# Designing a minibinder for an Oceanicaulis tail assembly chaperone

Target, the tail assembly chaperone from Oceanicaulis: MRLNLKTQKRGVFKELDFPAVAEGKGKDRRLPVFRLSRPTTASYRAAWAQARRAVPGRDEGESEDEYIERLRETLAAYGADMPEGRLDLQDRLEGALEAIALTAHAAALLIDWSGFVDEETQEALEPTLPAIRAAMRDPYVAARFESWASSVVGPMVQEGNG

Starting binder: GFVTSAQRKAAAAQHFQVEDEYYDRFNNGELSDEVSDEVEDLLDEAKPLFDERYRLAGDGDSTAEEQQETLAALLDVIEQIRQILAAN

Backbone model:
Amino acid sequence: MRLNLKTQKRGVFKELDFPAVAEGKGKDRRLPVFRLSRPTTASYRAAWAQARRAVPGRDEGESEDEYIERLRETLAAYGADMPEGRLDLQDRLEGALEAIALTAHAAALLIDWSGFVDEETQEALEPTLPAIRAAMRDPYVAARFESWASSVVGPMVQEGNG
Amino acid sequence: GFVTSAQRKAAAAQHFQVEDEYYDRFNNGELSDEVSDEVEDLLDEAKPLFDERYRLAGDGDSTAEEQQETLAALLDVIEQIRQILAAN
């Protein structure tokens, strides 16, 4: 029996470009691109599980203000912000969880990228977790990734979210 | 009322559909320089509206009116692009 002992690399399923954040116009445009493996129900659920572990529940005896302050520190470590204002805390928290889950999902699927540079050095960035978090802070990048990933996995993932 | 997550996602899907159609036709040489410049100017207008809509969704002090007005402005720009592409 012949066995292949080499680690099999997941193939690129999608090259997702981000035209609205590209430098230049027309034919001179240099597209930022994610090279992504296939999203699945499993990768989606794993990203949400990671997001839920990142955001602890309120401690016994902790005031809401104390909990919000502790959450800000935790969310900042994942490159996310707690929404401001007087909306229901549960709704604000669900938004922050979604942001963390999207970033975790992108990081899990990302094989490579091109067209991302350090603003100060102008050197090409490697797709390290801090760099991926920075890219996903852009609402267009995050929404374009989410829209694509959802189109591949389908509506059943949204119902299974939880 | 307030803009829902479903409404935001539907608007984003329409935006990306129009953007994808434009760049496909542009890359295939189907559009004049004048049409391409007009569409790209509208896409440049759409981006800050997209960002503002996202900012308002995360702003606990934003009003339902502010959220609806920004979404409507974005959808209006997207519809203008759609009409230009349909006419050309």

All structures and binding outcomes here are computed, not measured.

## Design 1: E19L, E40Y, F50W

With E19L, E40Y and F50W, predicted affinity falls far below that of the starting binder, the initial baseline. No reliable binding pose emerges. Leucine cannot reproduce binder Glu19's hydrogen bond to target Tyr140 or its salt bridge to Arg144. Tryptophan may crowd the place of binder Phe50 against target Pro139, Tyr140 and Ala143, but these effects cannot be separated.

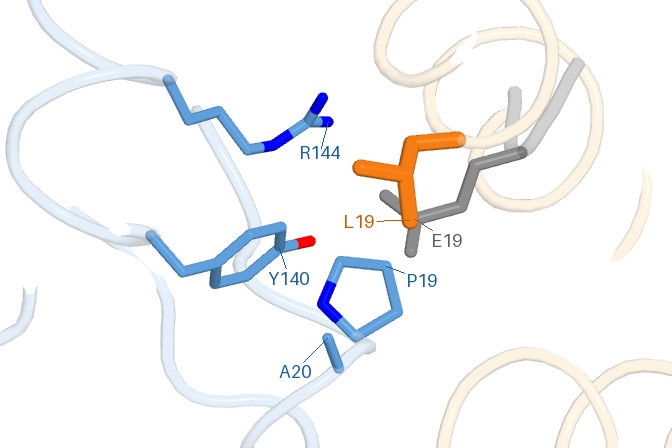
E19L near target Pro19, Tyr140 and Arg144, with the old side chain gray, the new one orange and target residues blue. Here and below, any dashes link polar atoms that lie close in one sampled model; the text follows the consensus of the predictions, so the two can differ.

## Design 2: F16V, Y23Q, E40T

Combining F16V, Y23Q and E40T makes predicted binding much weaker, with no dependable pose. Two aromatic rings go at once: binder Phe16 lies against target Tyr140, Ala143, Arg144 and Ser147, and binder Tyr23 against target Pro19 and Arg29. Their smaller replacements probably cover these surfaces poorly.

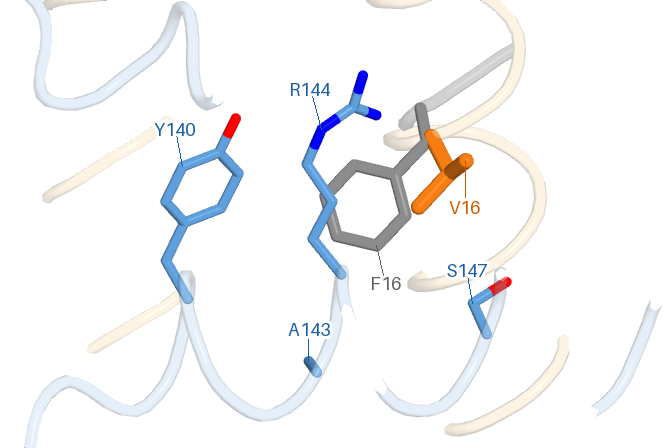
F16V beside target Tyr140, Ala143, Arg144 and Ser147.

## Design 3: S5K

S5K leaves predicted affinity essentially unchanged, and the baseline stays. Where serine made no lasting contact, binder Lys5 forms a salt bridge with target Glu98. Binder Lys9 loses its own bridge to that glutamate, however, so one lysine may simply stand in for the other.

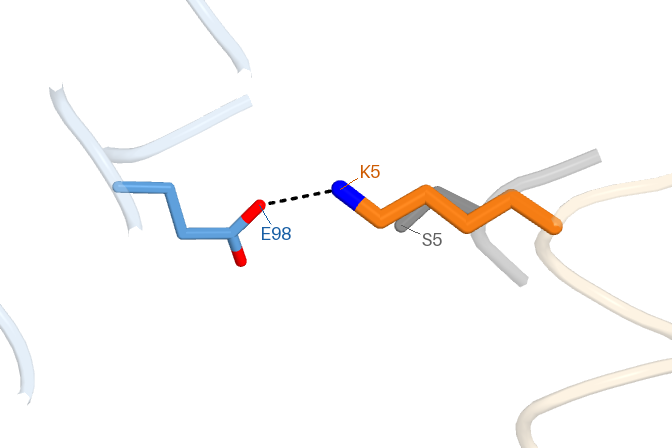
S5K and target Glu98.

## Design 4: A13E, D20E, D51K

Predicted affinity drops sharply with A13E, D20E and D51K, and the binder finds no convincing placement. Glu20 keeps the charge that pairs binder Asp20 with target Arg144, but lengthens its reach. Binder Glu13 adds bulk and charge where alanine grazes target Ser147. Any benefit from putting binder Lys51 near target Asp138 is hidden in the combination.

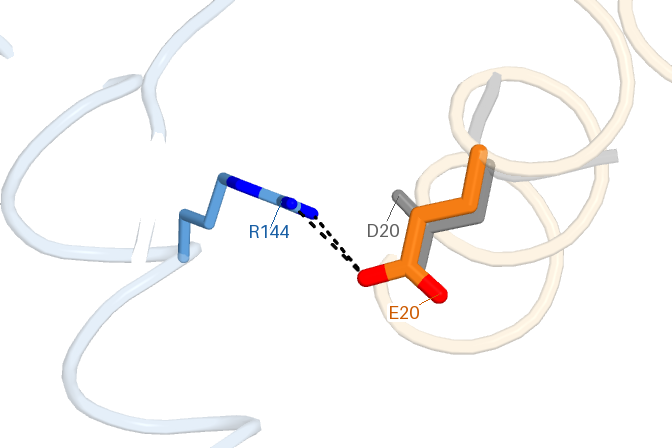
D20E and target Arg144.

## Design 5: F16P, Y23H, G58W

F16P, Y23H and G58W together give far weaker predicted binding. The pose becomes uncertain. Proline removes the binder's Phe16 ring and is likely to distort helix 1. Histidine also shrinks binder Tyr23, while tryptophan adds bulk near target Pro83 and Glu84.

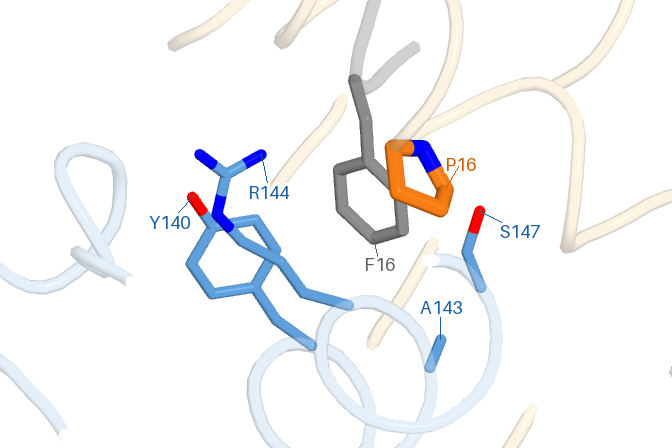
F16P beside target Tyr140, Ala143, Arg144 and Ser147.

## Design 6: H15Q

With H15Q, predicted affinity rises, and this design becomes the baseline. Binder His15 had no stable partner, and Gln15 only brushes target Ala20 and Tyr140. Elsewhere, binder Tyr23 meets target Leu31, and binder Glu40 and Asp44 engage target Arg29, while binder Lys9 releases target Glu98 and Glu146. The gain may therefore come from a subtle reseating of the binder.

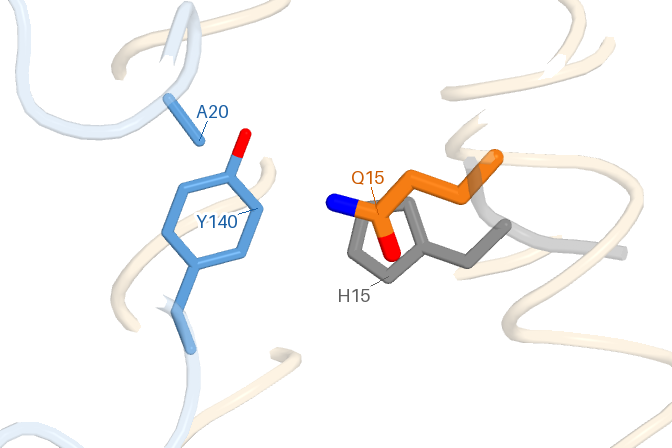
H15Q near target Ala20 and Tyr140.

## Design 7: S5R, Q15H, I78V

Predicted binding is weaker after S5R, Q15H and I78V. Binder Arg5 scarcely reaches target Glu98, and position 78, in helix 3, stays off the interface. The pose shifts, parting binder Tyr23 from target Leu31 and binder Glu40 from target Gly26 and Arg29. Restoring His15 plausibly undoes the previous gain, though the other edits may contribute.

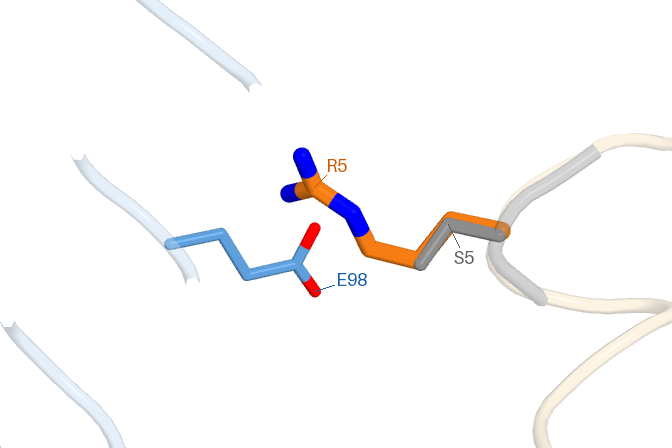
S5R and target Glu98, with the old binder laid onto the new pose.

## Design 8: E19Y, E40Q, D51M

E19Y, E40Q and D51M lower predicted affinity steeply, leaving no trustworthy pose. Each removes a negative charge from the binder. Tyr19 cannot form a salt bridge with target Arg144, and Gln40 alters a residue that hydrogen-bonds to target Gly26's backbone and rests against Arg29. No single edit can be blamed.

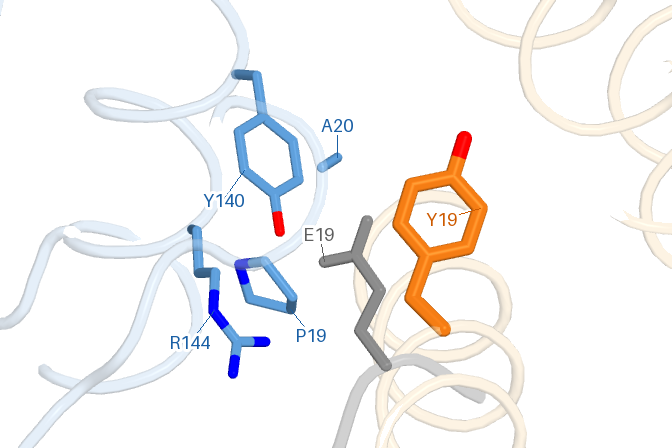
E19Y near target Pro19, Tyr140 and Arg144.

## Design 9: D41E, L43F, K47I

The edits D41E, L43F and K47I weaken predicted binding greatly. No clear pose survives these changes to helix 2. Binder Lys47 lies along target Ala20, Val21 and Tyr140 and pairs with Asp138, but isoleucine lacks its reach and charge. Binder Phe43 may crowd target Pro19, Ala20 and Arg29, and binder Glu41 may disturb the salt bridge to target Lys25.

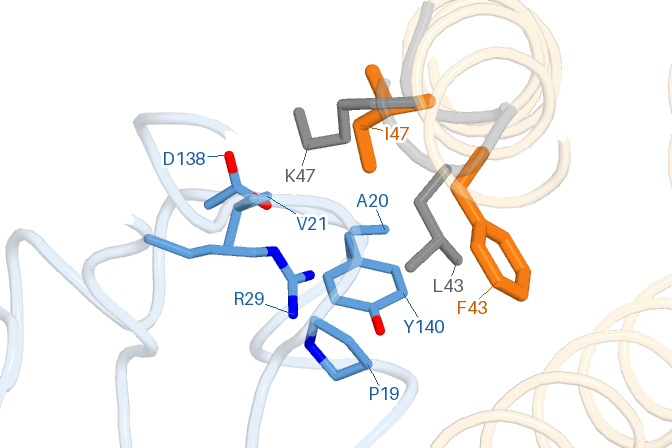
K47I and L43F near target Pro19, Ala20, Val21, Arg29, Asp138 and Tyr140.

## Design 10: D20Y

D20Y alone causes a large fall in predicted affinity. Binder Asp20 forms a salt bridge with target Arg144, whereas tyrosine finds no steady partner and the pose moves. The bridge appears to be worth more than any relief from repulsion by nearby target Asp17.

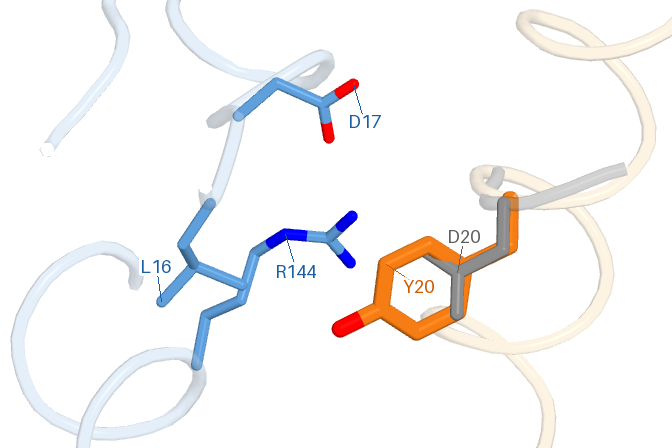
D20Y near target Leu16, Asp17 and Arg144.

## Design 11: F50L

Predicted binding is much weaker with F50L. Binder Phe50 spans target Pro139, Tyr140 and Ala143, while leucine reaches only Tyr140. The binder shifts, and its Glu19 leaves target Pro19 and Arg144. Binder Lys9 regains target Glu98 and Glu146 without rescuing the design. Hydrophobicity alone seems insufficient here without the broad, flat ring.

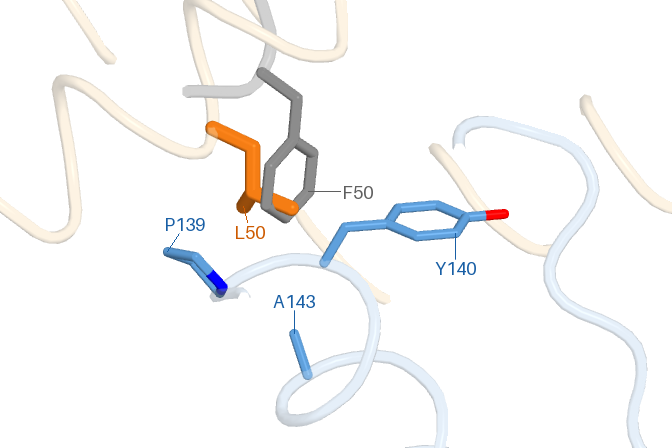
F50L beside target Pro139, Tyr140 and Ala143.

## Design 12: D51N

Under D51N, predicted affinity falls. Binder Asp51 sits close to the like charge of target Asp138, and asparagine removes that apparent repulsion while settling against Pro139. These contacts do not explain the loss.

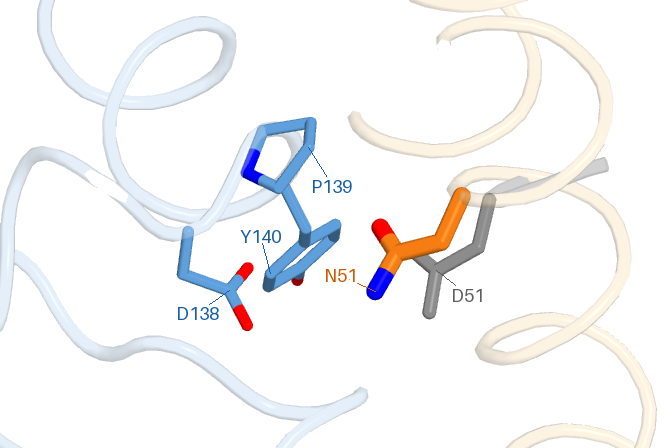
D51N near target Asp138, Pro139 and Tyr140.

## Design 13: E19K, D20N, D51N

Together, E19K, D20N and D51N bring predicted affinity far down, with no credible pose. The binder's acidic pair facing target Arg144 becomes a positive and a neutral residue, probably turning attraction into repulsion. D51N is already unfavorable by itself.

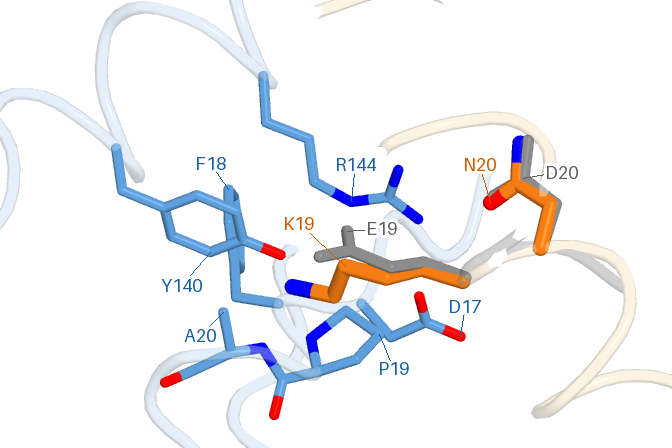
E19K and D20N near target Asp17, Tyr140 and Arg144, with the variant laid onto the earlier design's pose.

## Design 14: F16Q

F16Q makes predicted binding far weaker. This edit alone is enough to leave the pose unresolved. A flexible, polar glutamine presumably cannot replace the binder's ring against target Tyr140, Ala143, Arg144 and Ser147, which also fits the valine and proline results.

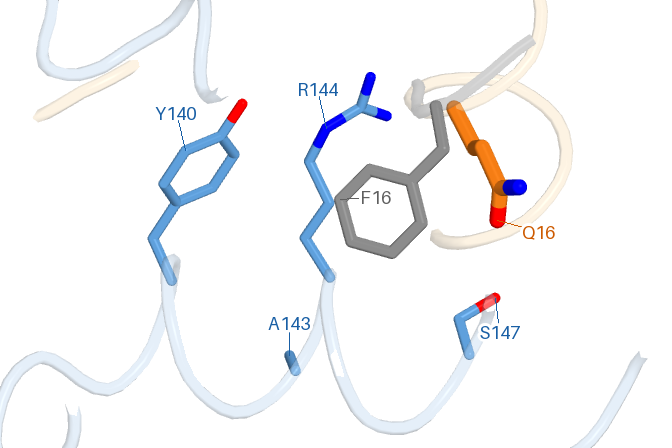
F16Q near target Tyr140, Ala143, Arg144 and Ser147, with the variant laid onto the earlier design's pose.

## Design 15: S5K, N27D, R53M

With S5K, N27D and R53M, predicted binding is stronger, and all three join H15Q in the baseline. Binder Lys5 pairs with target Glu98 and binder Asp27 with target Arg29, both from previously idle positions. Binder position 53 stays out of contact.

Binder Lys9 recovers its bridge to target Glu146 and binder Phe26 meets target Lys27, although binder Glu19 loses target Pro19 and Arg144. The added charge pairs may explain the gain, but S5K was neutral on the earlier baseline and the other edits are not tested alone.

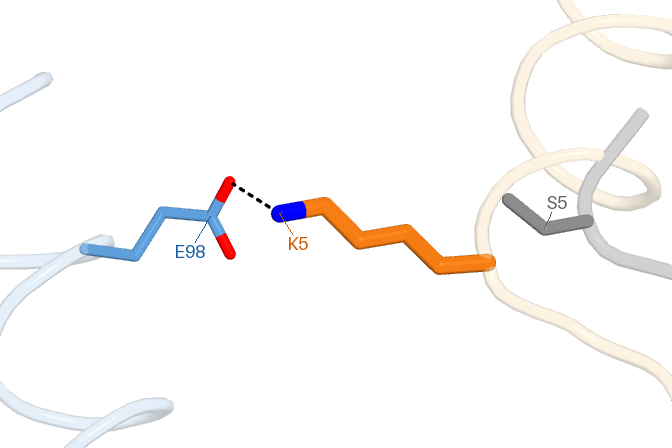
S5K and target Glu98.

## Design 16: F16R, D41F, G60L

Predicted affinity falls a long way with F16R, D41F and G60L. Binder Arg16 contacts target Arg144, Ser147 and Trp148, but gives up the ring's packing on Tyr140 and Ala143. Binder Phe41 forfeits the salt bridge to target Lys25. In the binder's loop, Leu60 touches target Gly85 but loses glycine's backbone hydrogen bond to target Arg86. The new contacts apparently cannot repay these losses.

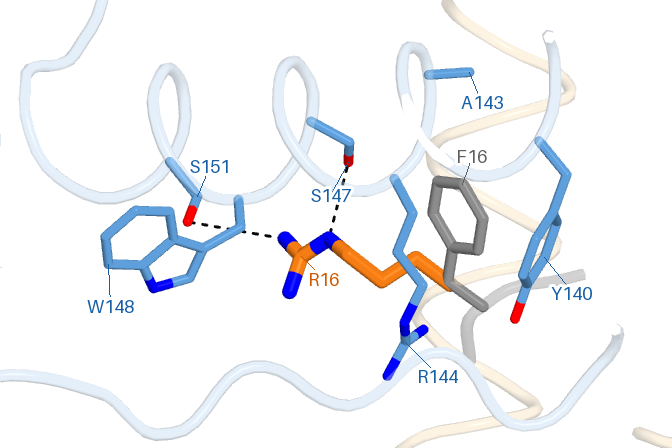
F16R near target Tyr140, Ala143, Arg144, Ser147 and Trp148.

## Design 17: G58H

G58H leaves predicted binding about the same and is not kept. Binder Gly58 just grazes target Glu84, and histidine adds only a glancing touch on Pro83, suggesting a position at the rim of the interface.

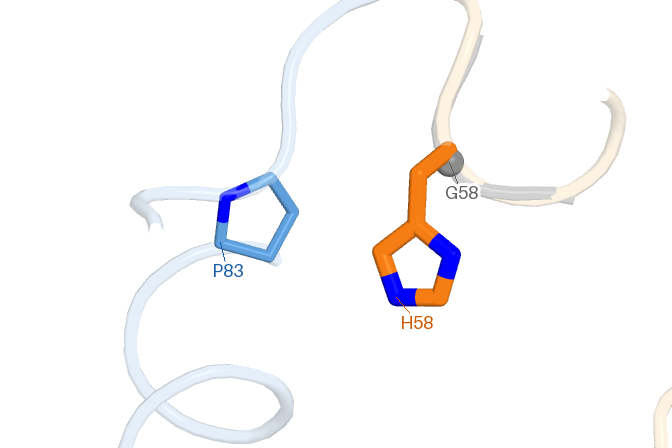
G58H and target Pro83.

## What the target wants from a binder

Design 15 is the best overall. It carries S5K, H15Q, N27D and R53M, has a confidently modelled interface, and is predicted to bind far more strongly than the starting binder.

Final sequence: GFVTKAQRKAAAAQQFQVEDEYYDRFDNGELSDEVSDEVEDLLDEAKPLFDEMYRLAGDGDSTAEEQQETLAALLDVIEQIRQILAAN

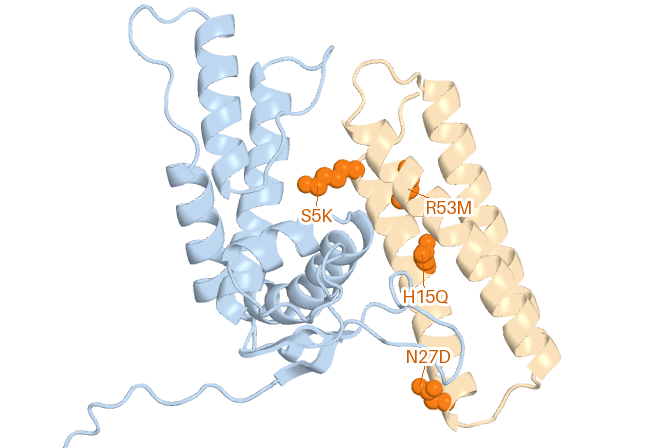
The final complex, with the target pale blue, the binder pale orange and side chains that differ from the start as orange spheres.

The predictions favor an aromatic center, with binder Phe16 and Phe50 against target Tyr140 and Ala143, and binder Asp20 paired with target Arg144. Single edits support these choices most directly, along with glutamine over histidine at binder position 15. In the model, binder Tyr23, Phe26 and Tyr54 extend the packing, and Glu19 hydrogen-bonds to target Tyr140.

Around this center, the favored design matches charges. Binder Lys5, Lys9 and Lys47 meet target Glu98, Glu146 and Asp138, respectively. Binder Asp27 meets target Arg29, and binder Asp41 and Asp44 meet target Lys25. Backbone hydrogen bonds link the binder's Gly60 and Ser62 to target Arg86.

The predictions disfavor replacing either central phenylalanine, trading binder Asp20 for a bulky neutral residue, and neutralizing binder Asp51 merely because it lies near another acid.